Side-chain changes in a helical minibinder against a Prevotellaceae DUF4252 protein

The surface this binder covers on the DUF4252 domain-containing protein from Prevotellaceae is a set of beta strands flanked by helices. Much of it is hydrophobic, with a cluster of acidic side chains toward one side. The 81-residue binder lays its first helix mainly over the hydrophobic part and its arginine-rich second helix along the acidic part.

Target: MSFFNKPMLMKKILWMLLLLVNFQWVSAQEAQALINEFKTQKSAEYMNVSHAMMGIAALKVKNDNVKALLKQIKTMKILELSECDKNVRKKFIEKAQKLTVKGYEECTRVRDGDDNTLILMKGNDKVINELLVLSNDKNDCTCVLVIGQIDMNSLQGVIDMVKANAD

Starting binder: DLEFSDSERAFELLQSLFQIFMILFDVFEELAEIATAISSGGDGDSSGAERRAFAEAERRFLFRITRRLRRRLRRRRRRRR

All structures and effects here come from computer prediction, with no binding measured. Each mutant is compared with the parent sequence, meaning the best design up to that point. Changes are always in the binder, and the partners they contact belong to the target.

1. Phe4Trp/Ile65Leu/Arg72Tyr is predicted to weaken binding. In the first helix, Trp4 gains contact with target Leu155 and Ile159. In the second, Leu65 trades Glu80 for Thr142, while Tyr72 hydrogen-bonds to Thr117 but gives up the arginine's salt bridges to Asp137 and Asp140. Losing charge beside acidic loops may hurt, though the three changes cannot be separated.

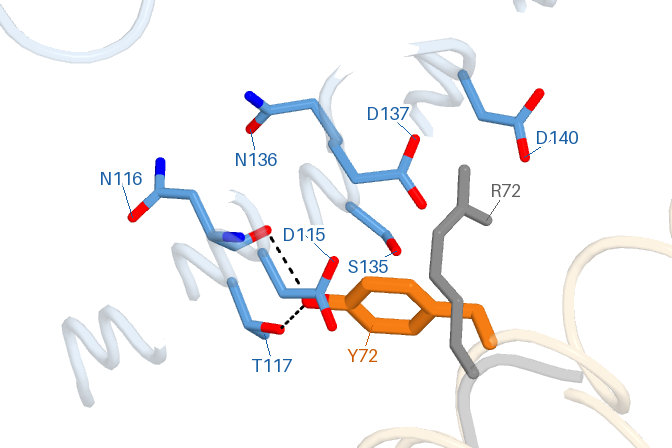
Arg72Tyr near target Thr117, Asp137 and Asp140, with the old side chain gray, the new one orange and target residues blue. Only one of the repeated predictions is pictured each time, with dashes for its possible hydrogen bonds; only those that persist from model to model count as bonds in the text.

2. Gln19Met/Leu62Asn comes out behind in the prediction. Gln19 only grazes target Val162 in the parent sequence, whereas Leu62 rests against Met47. The mutant cannot be placed reliably, so its contacts are unknown. A polar asparagine facing methionine is a plausible culprit.

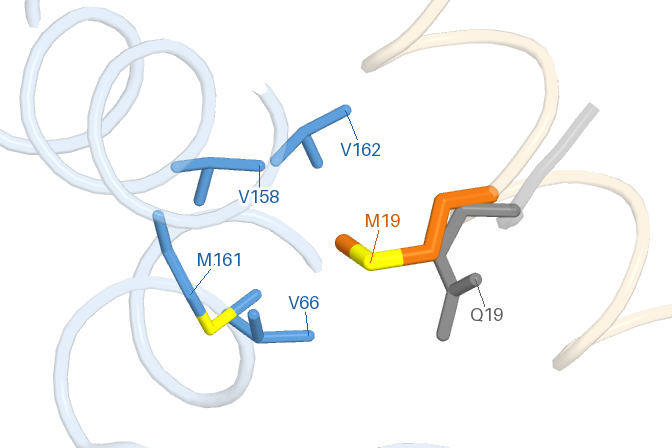
Gln19Met with target Val66, Val158, Met161 and Val162.

3. Arg76Ile is predicted to strengthen binding, and the mutant becomes the parent sequence. The arginine's hydrogen bond to target Thr117 goes, and isoleucine hardly reaches that residue. Binder Arg72 now lies against Asp115, while binder Leu2 and Ser7 lose contacts. Less crowding among arginines might help, but the contacts offer no clear explanation.

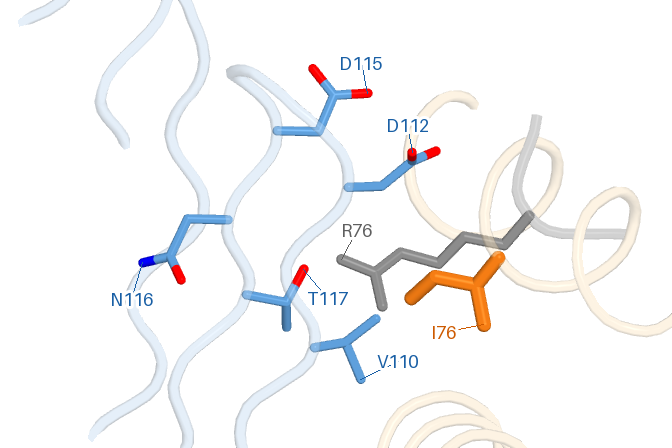
Arg76Ile with target Asp112, Asp115 and Thr117.

4. With Glu58Leu, the prediction falls far behind. Both side chains lie against target Met47, which would seem to suit leucine. Elsewhere, binder Arg75 loses its salt bridge to Asp137 and the hydrophobic contacts reshuffle. Glutamate may help stabilize its own arginine-rich helix, but that is a guess.

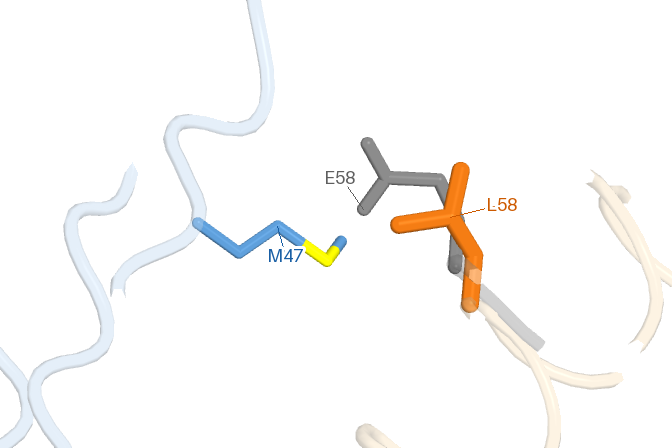
Glu58Leu beside target Met47.

5. Phe21Ile/Glu30Met/Arg72Gly leaves predicted binding about the same. Ile21 loses the ring's contacts with target Ile78 and Val144, Met30 touches Lys60 without a salt bridge, and Gly72 abandons a polar network involving Asp115, Ser135 and Asp137. Binder Leu14 and Leu17 pick up Val133, perhaps compensating. Arg72 appears dispensable in this combination.

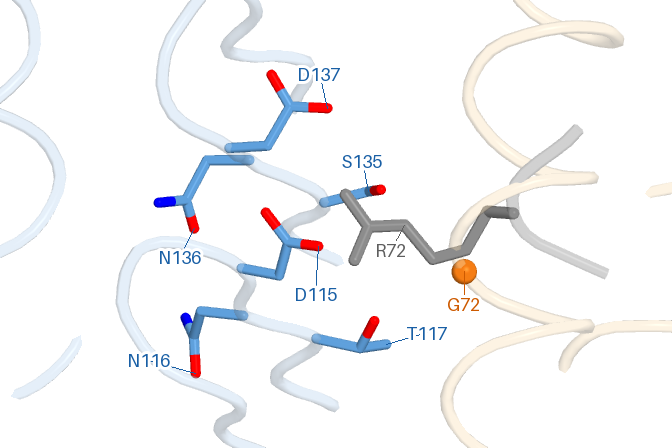
Arg72Gly with target Asp115, Ser135 and Asp137.

6. Val27Ile/Arg72Met is expected to weaken binding. Ile27, in the first helix, keeps target Ala57 and Lys60 but loses Ile56. Met72 exchanges salt bridges for nonpolar contact with Thr117, Val133 and Ser135. Since glycine was tolerated at 72, lost charge alone is an unconvincing explanation, and extra bulk at 27 may contribute.

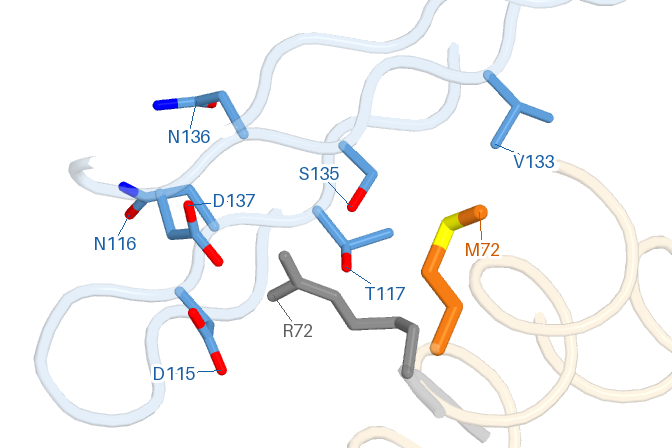
Arg72Met with target Asp115, Thr117, Val133 and Ser135.

7. Arg9Met makes no real difference to the prediction. Near the start of the first helix, methionine keeps the contact with target Cys107 and adds Thr108. This strand contact does not seem to need a charge.

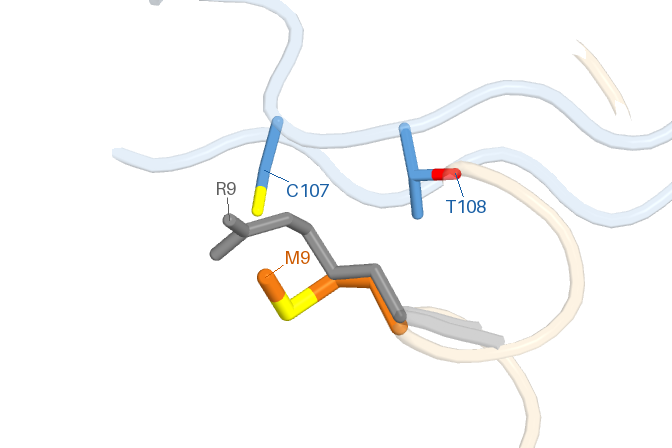
Arg9Met beside target Cys107 and Thr108.

8. For Glu12Gln/Leu17Ile/Phe61Ile, much weaker binding is predicted. Gln12 loses the salt bridge to target Lys163, and Ile17 moves from Met76 and Val144 to Val133. In the second helix, Phe61 spans Glu45, Met47, Ile78 and Glu80, but isoleucine retains only Glu45. A broad ring probably covers these strands better, although any of the changes could matter.

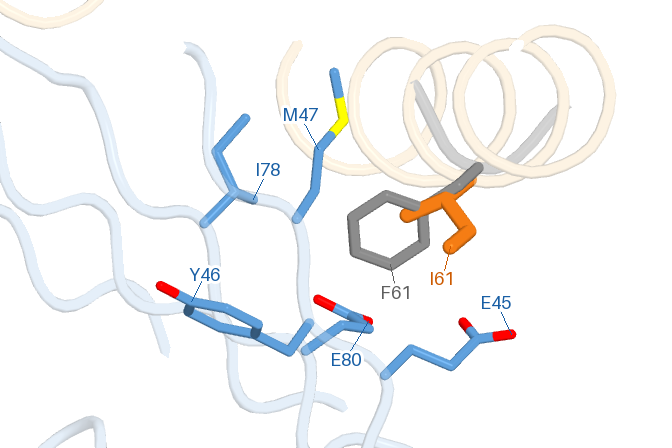
Phe61Ile with target Glu45, Met47, Ile78 and Glu80.

9. Phe4Arg/Phe28Tyr comes out ahead in the prediction, and both changes are carried forward. Position 4 has no lasting target contact before or after, and Tyr28 sits against Met47 and Met53 just as phenylalanine does. Binder Asp6 gains contact with Thr108, and binder Ile20 with Leu69. Making an exposed position polar may help, but neither change is tested alone.

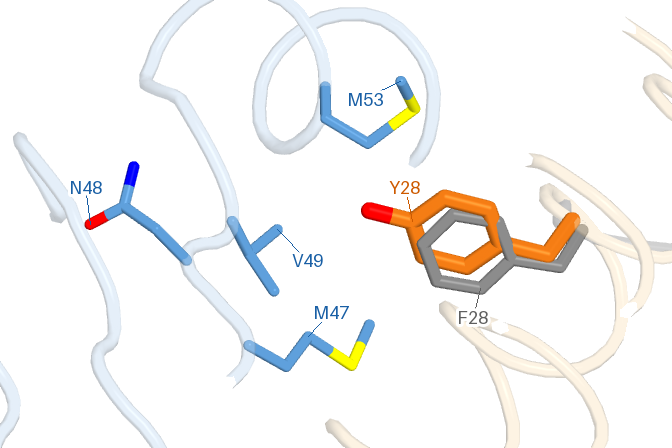
Phe28Tyr beside target Met47 and Met53.

10. Val27Gln/Phe61Asn/Arg68Leu is predicted to weaken binding sharply, and its placement is too uncertain to read contacts from. In the parent sequence, Val27 sits against the target helix carrying Ala57, Phe61 covers the strands, and Arg68 pairs with Glu80 and Asp140. Polar groups at hydrophobic sites and a hydrophobic group at an acidic site are all likely mismatches.

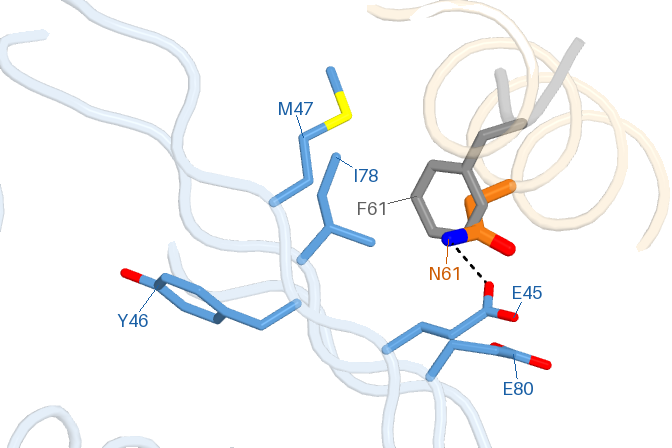
Phe61Asn with target Glu45, Met47, Ile78 and Glu80.

11. Arg9Lys/Leu13Ile comes out about level in the prediction. Lys9 keeps target Thr108 but drops a hydrogen bond to the Cys107 backbone, and Ile13 keeps Ile119 but not Leu155. New hydrogen bonds from binder Asp6 and Arg77 may offset these losses.

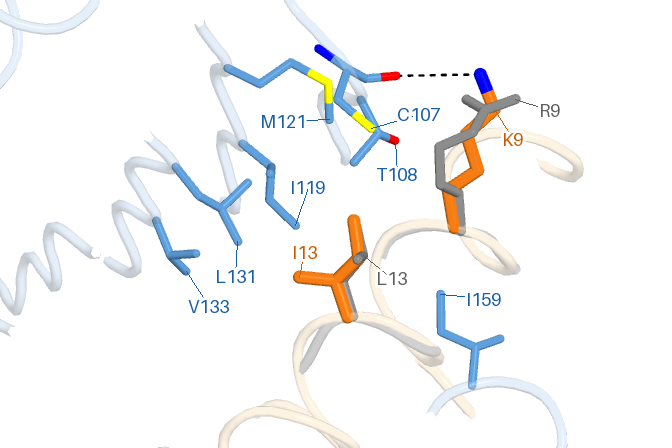
Leu13Ile/Arg9Lys with target Cys107, Thr108 and Ile119.

12. Ile20Val has little predicted effect. The shorter side chain, midway along the first helix, still touches target Leu70 but no longer Leu69, suggesting that the Leu69 contact adds little.

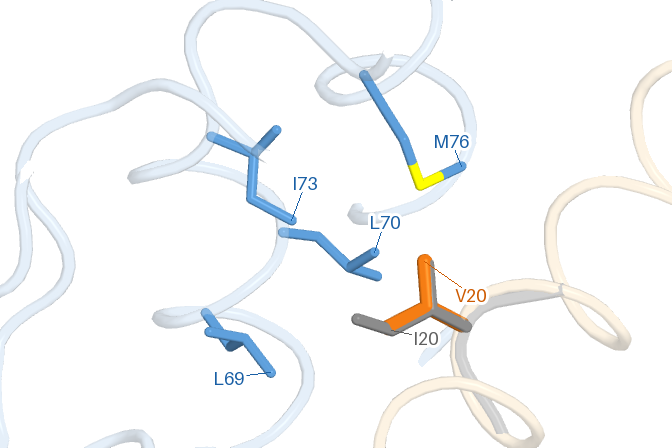
Ile20Val beside target Leu69 and Leu70.

13. Leu24Tyr/Arg68Lys/Arg75Lys falls behind the parent sequence in the prediction. Tyr24 keeps target Val49 and Met54 and adds Ala57, Leu70 and Met76, yet its size and hydroxyl may suit this hydrophobic pocket poorly. Lys68 preserves the salt bridges to Glu80 and Asp140, while Lys75 keeps Asp115 but loses Asp137, another possible cost.

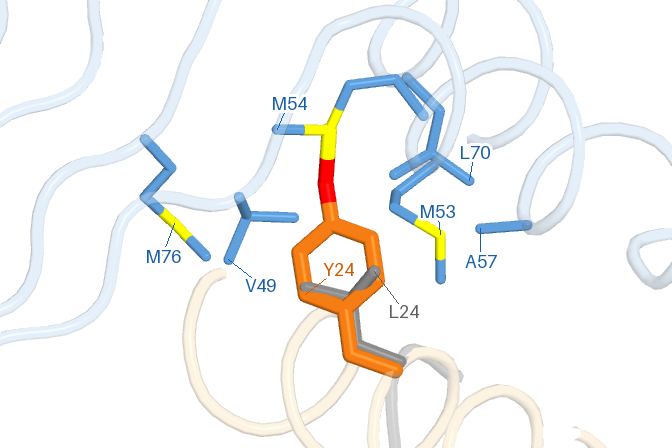
Leu24Tyr among target Val49, Met54, Ala57, Leu70 and Met76.

14. Glu12Gln/Leu13Asn/Glu58Asp is expected to weaken binding greatly. The binder shifts on the target: Gln12 loses its grip on Ile159 and Lys163, and Asn13 leaves Ile119 and Leu155. Asp58 still touches Met47. Asparagine is probably a poor partner for those hydrophobic residues, but positions 12 and 58 also figured in earlier large drops.

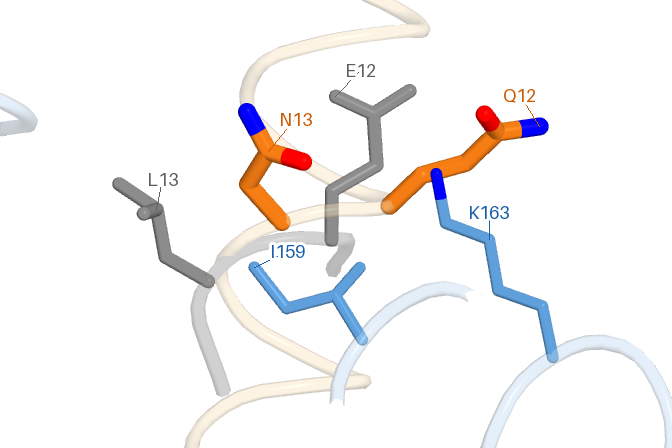
Leu13Asn/Glu12Gln near target Ile159 and Lys163, with the old binder laid onto the new pose.

15. Predicted binding is essentially unchanged by Glu30Ile. The salt bridge to target Lys60 gives way to nonpolar contact with the same lysine. As with methionine here, the charge pair seems optional.

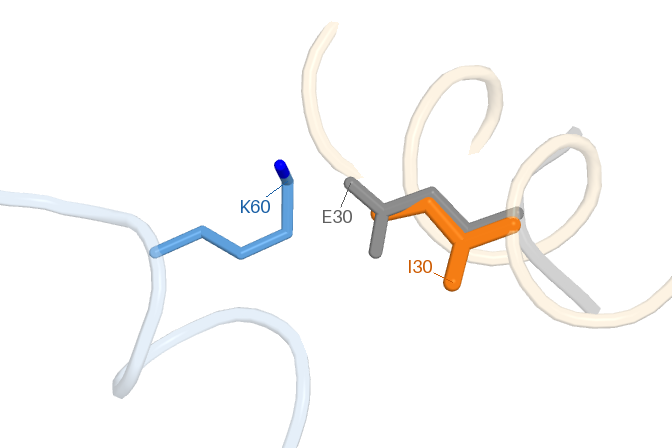
Glu30Ile beside target Lys60.

16. Gln15Asp/Ser16Tyr/Tyr28Ile comes out behind in the prediction. Asp15 loses target Val162, the much larger Tyr16 presses against Ile159, Val162 and Lys163, and Ile28 moves from Met47 and Met53 to Val49 and Met54. The binder shifts, and its Asp6 lets go of Thr108. Added bulk at 16 or the missing ring at 28 could be responsible.

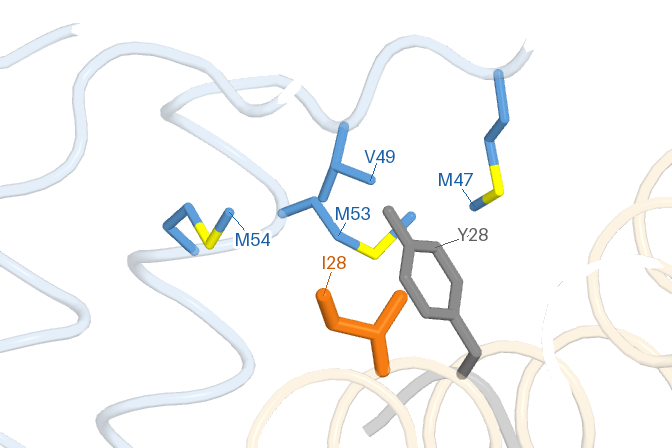
Tyr28Ile with target Met47, Val49, Met53 and Met54, with the old binder laid onto the new pose.

17. Phe21Leu/Val27Ala/Arg68Lys is predicted to strengthen binding, and all three changes are kept. Leu21 retains only target Met76, and Ala27 only Ala57, while Lys68 maintains the bonds to Glu80, Ser82 and Asp140. Binder Leu14, Leu17 and Leu24 gain contact with Thr117, Val133 and Met76, respectively. Smaller side chains may let the first helix seat better, though no single change can be credited.

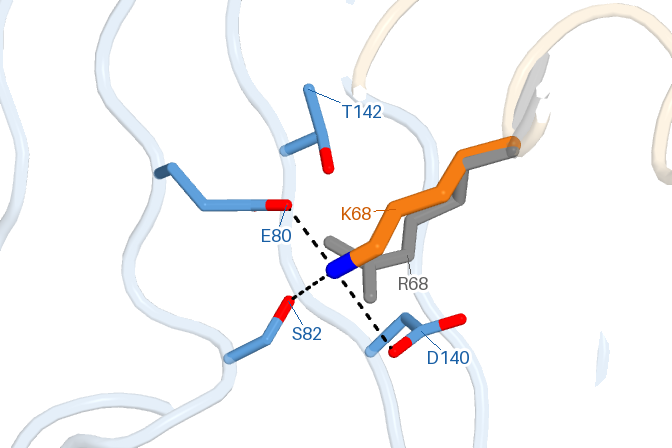
Arg68Lys with target Glu80, Ser82 and Asp140.

Mutant 17 is the best design overall. It carries Phe4Arg/Phe21Leu/Val27Ala/Phe28Tyr/Arg68Lys/Arg76Ile and comes out far ahead of the start in the prediction, with a confidently modelled interface.

Final binder: DLERSDSERAFELLQSLFQILMILFDAYEELAEIATAISSGGDGDSSGAERRAFAEAERRFLFRITRKLRRRLRRIRRRRR

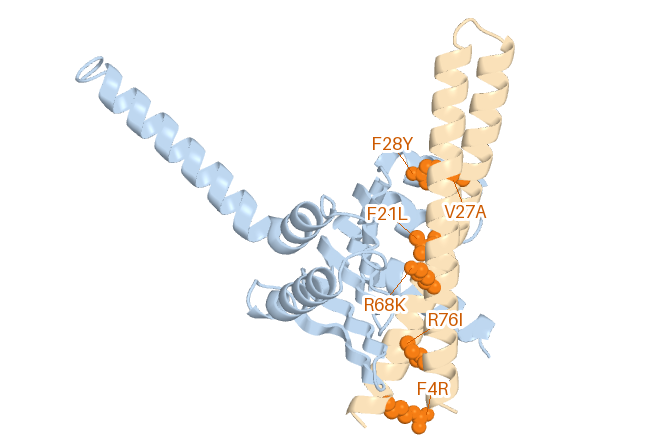
The final complex, with the target pale blue, the binder pale orange and side chains that differ from the start as orange spheres.

Against this target, the predictions favor moderately sized aliphatic side chains at binder positions 13, 17, 20, 21 and 24, covering target Ile119, Val133, Leu70, Met76 and Val49. They favor a small residue at 27 opposite Ala57, and aromatic rings at 28 and 61 around Met47. Positive side chains at 68 and 75 complement the target's acidic patch. Binder Arg72 also bonds extensively there, although one mutant does without it. Glutamate looks worth keeping at 12, opposite Lys163, and especially at 58, while positions 9 and 30 are forgiving.

The predictions argue against small polar residues at 13, 61 and 62, and against extra bulk at 16, 24 and 27. Those warnings rest on combined changes, so they are less certain than the cost of Glu58Leu or the gain from Arg76Ile.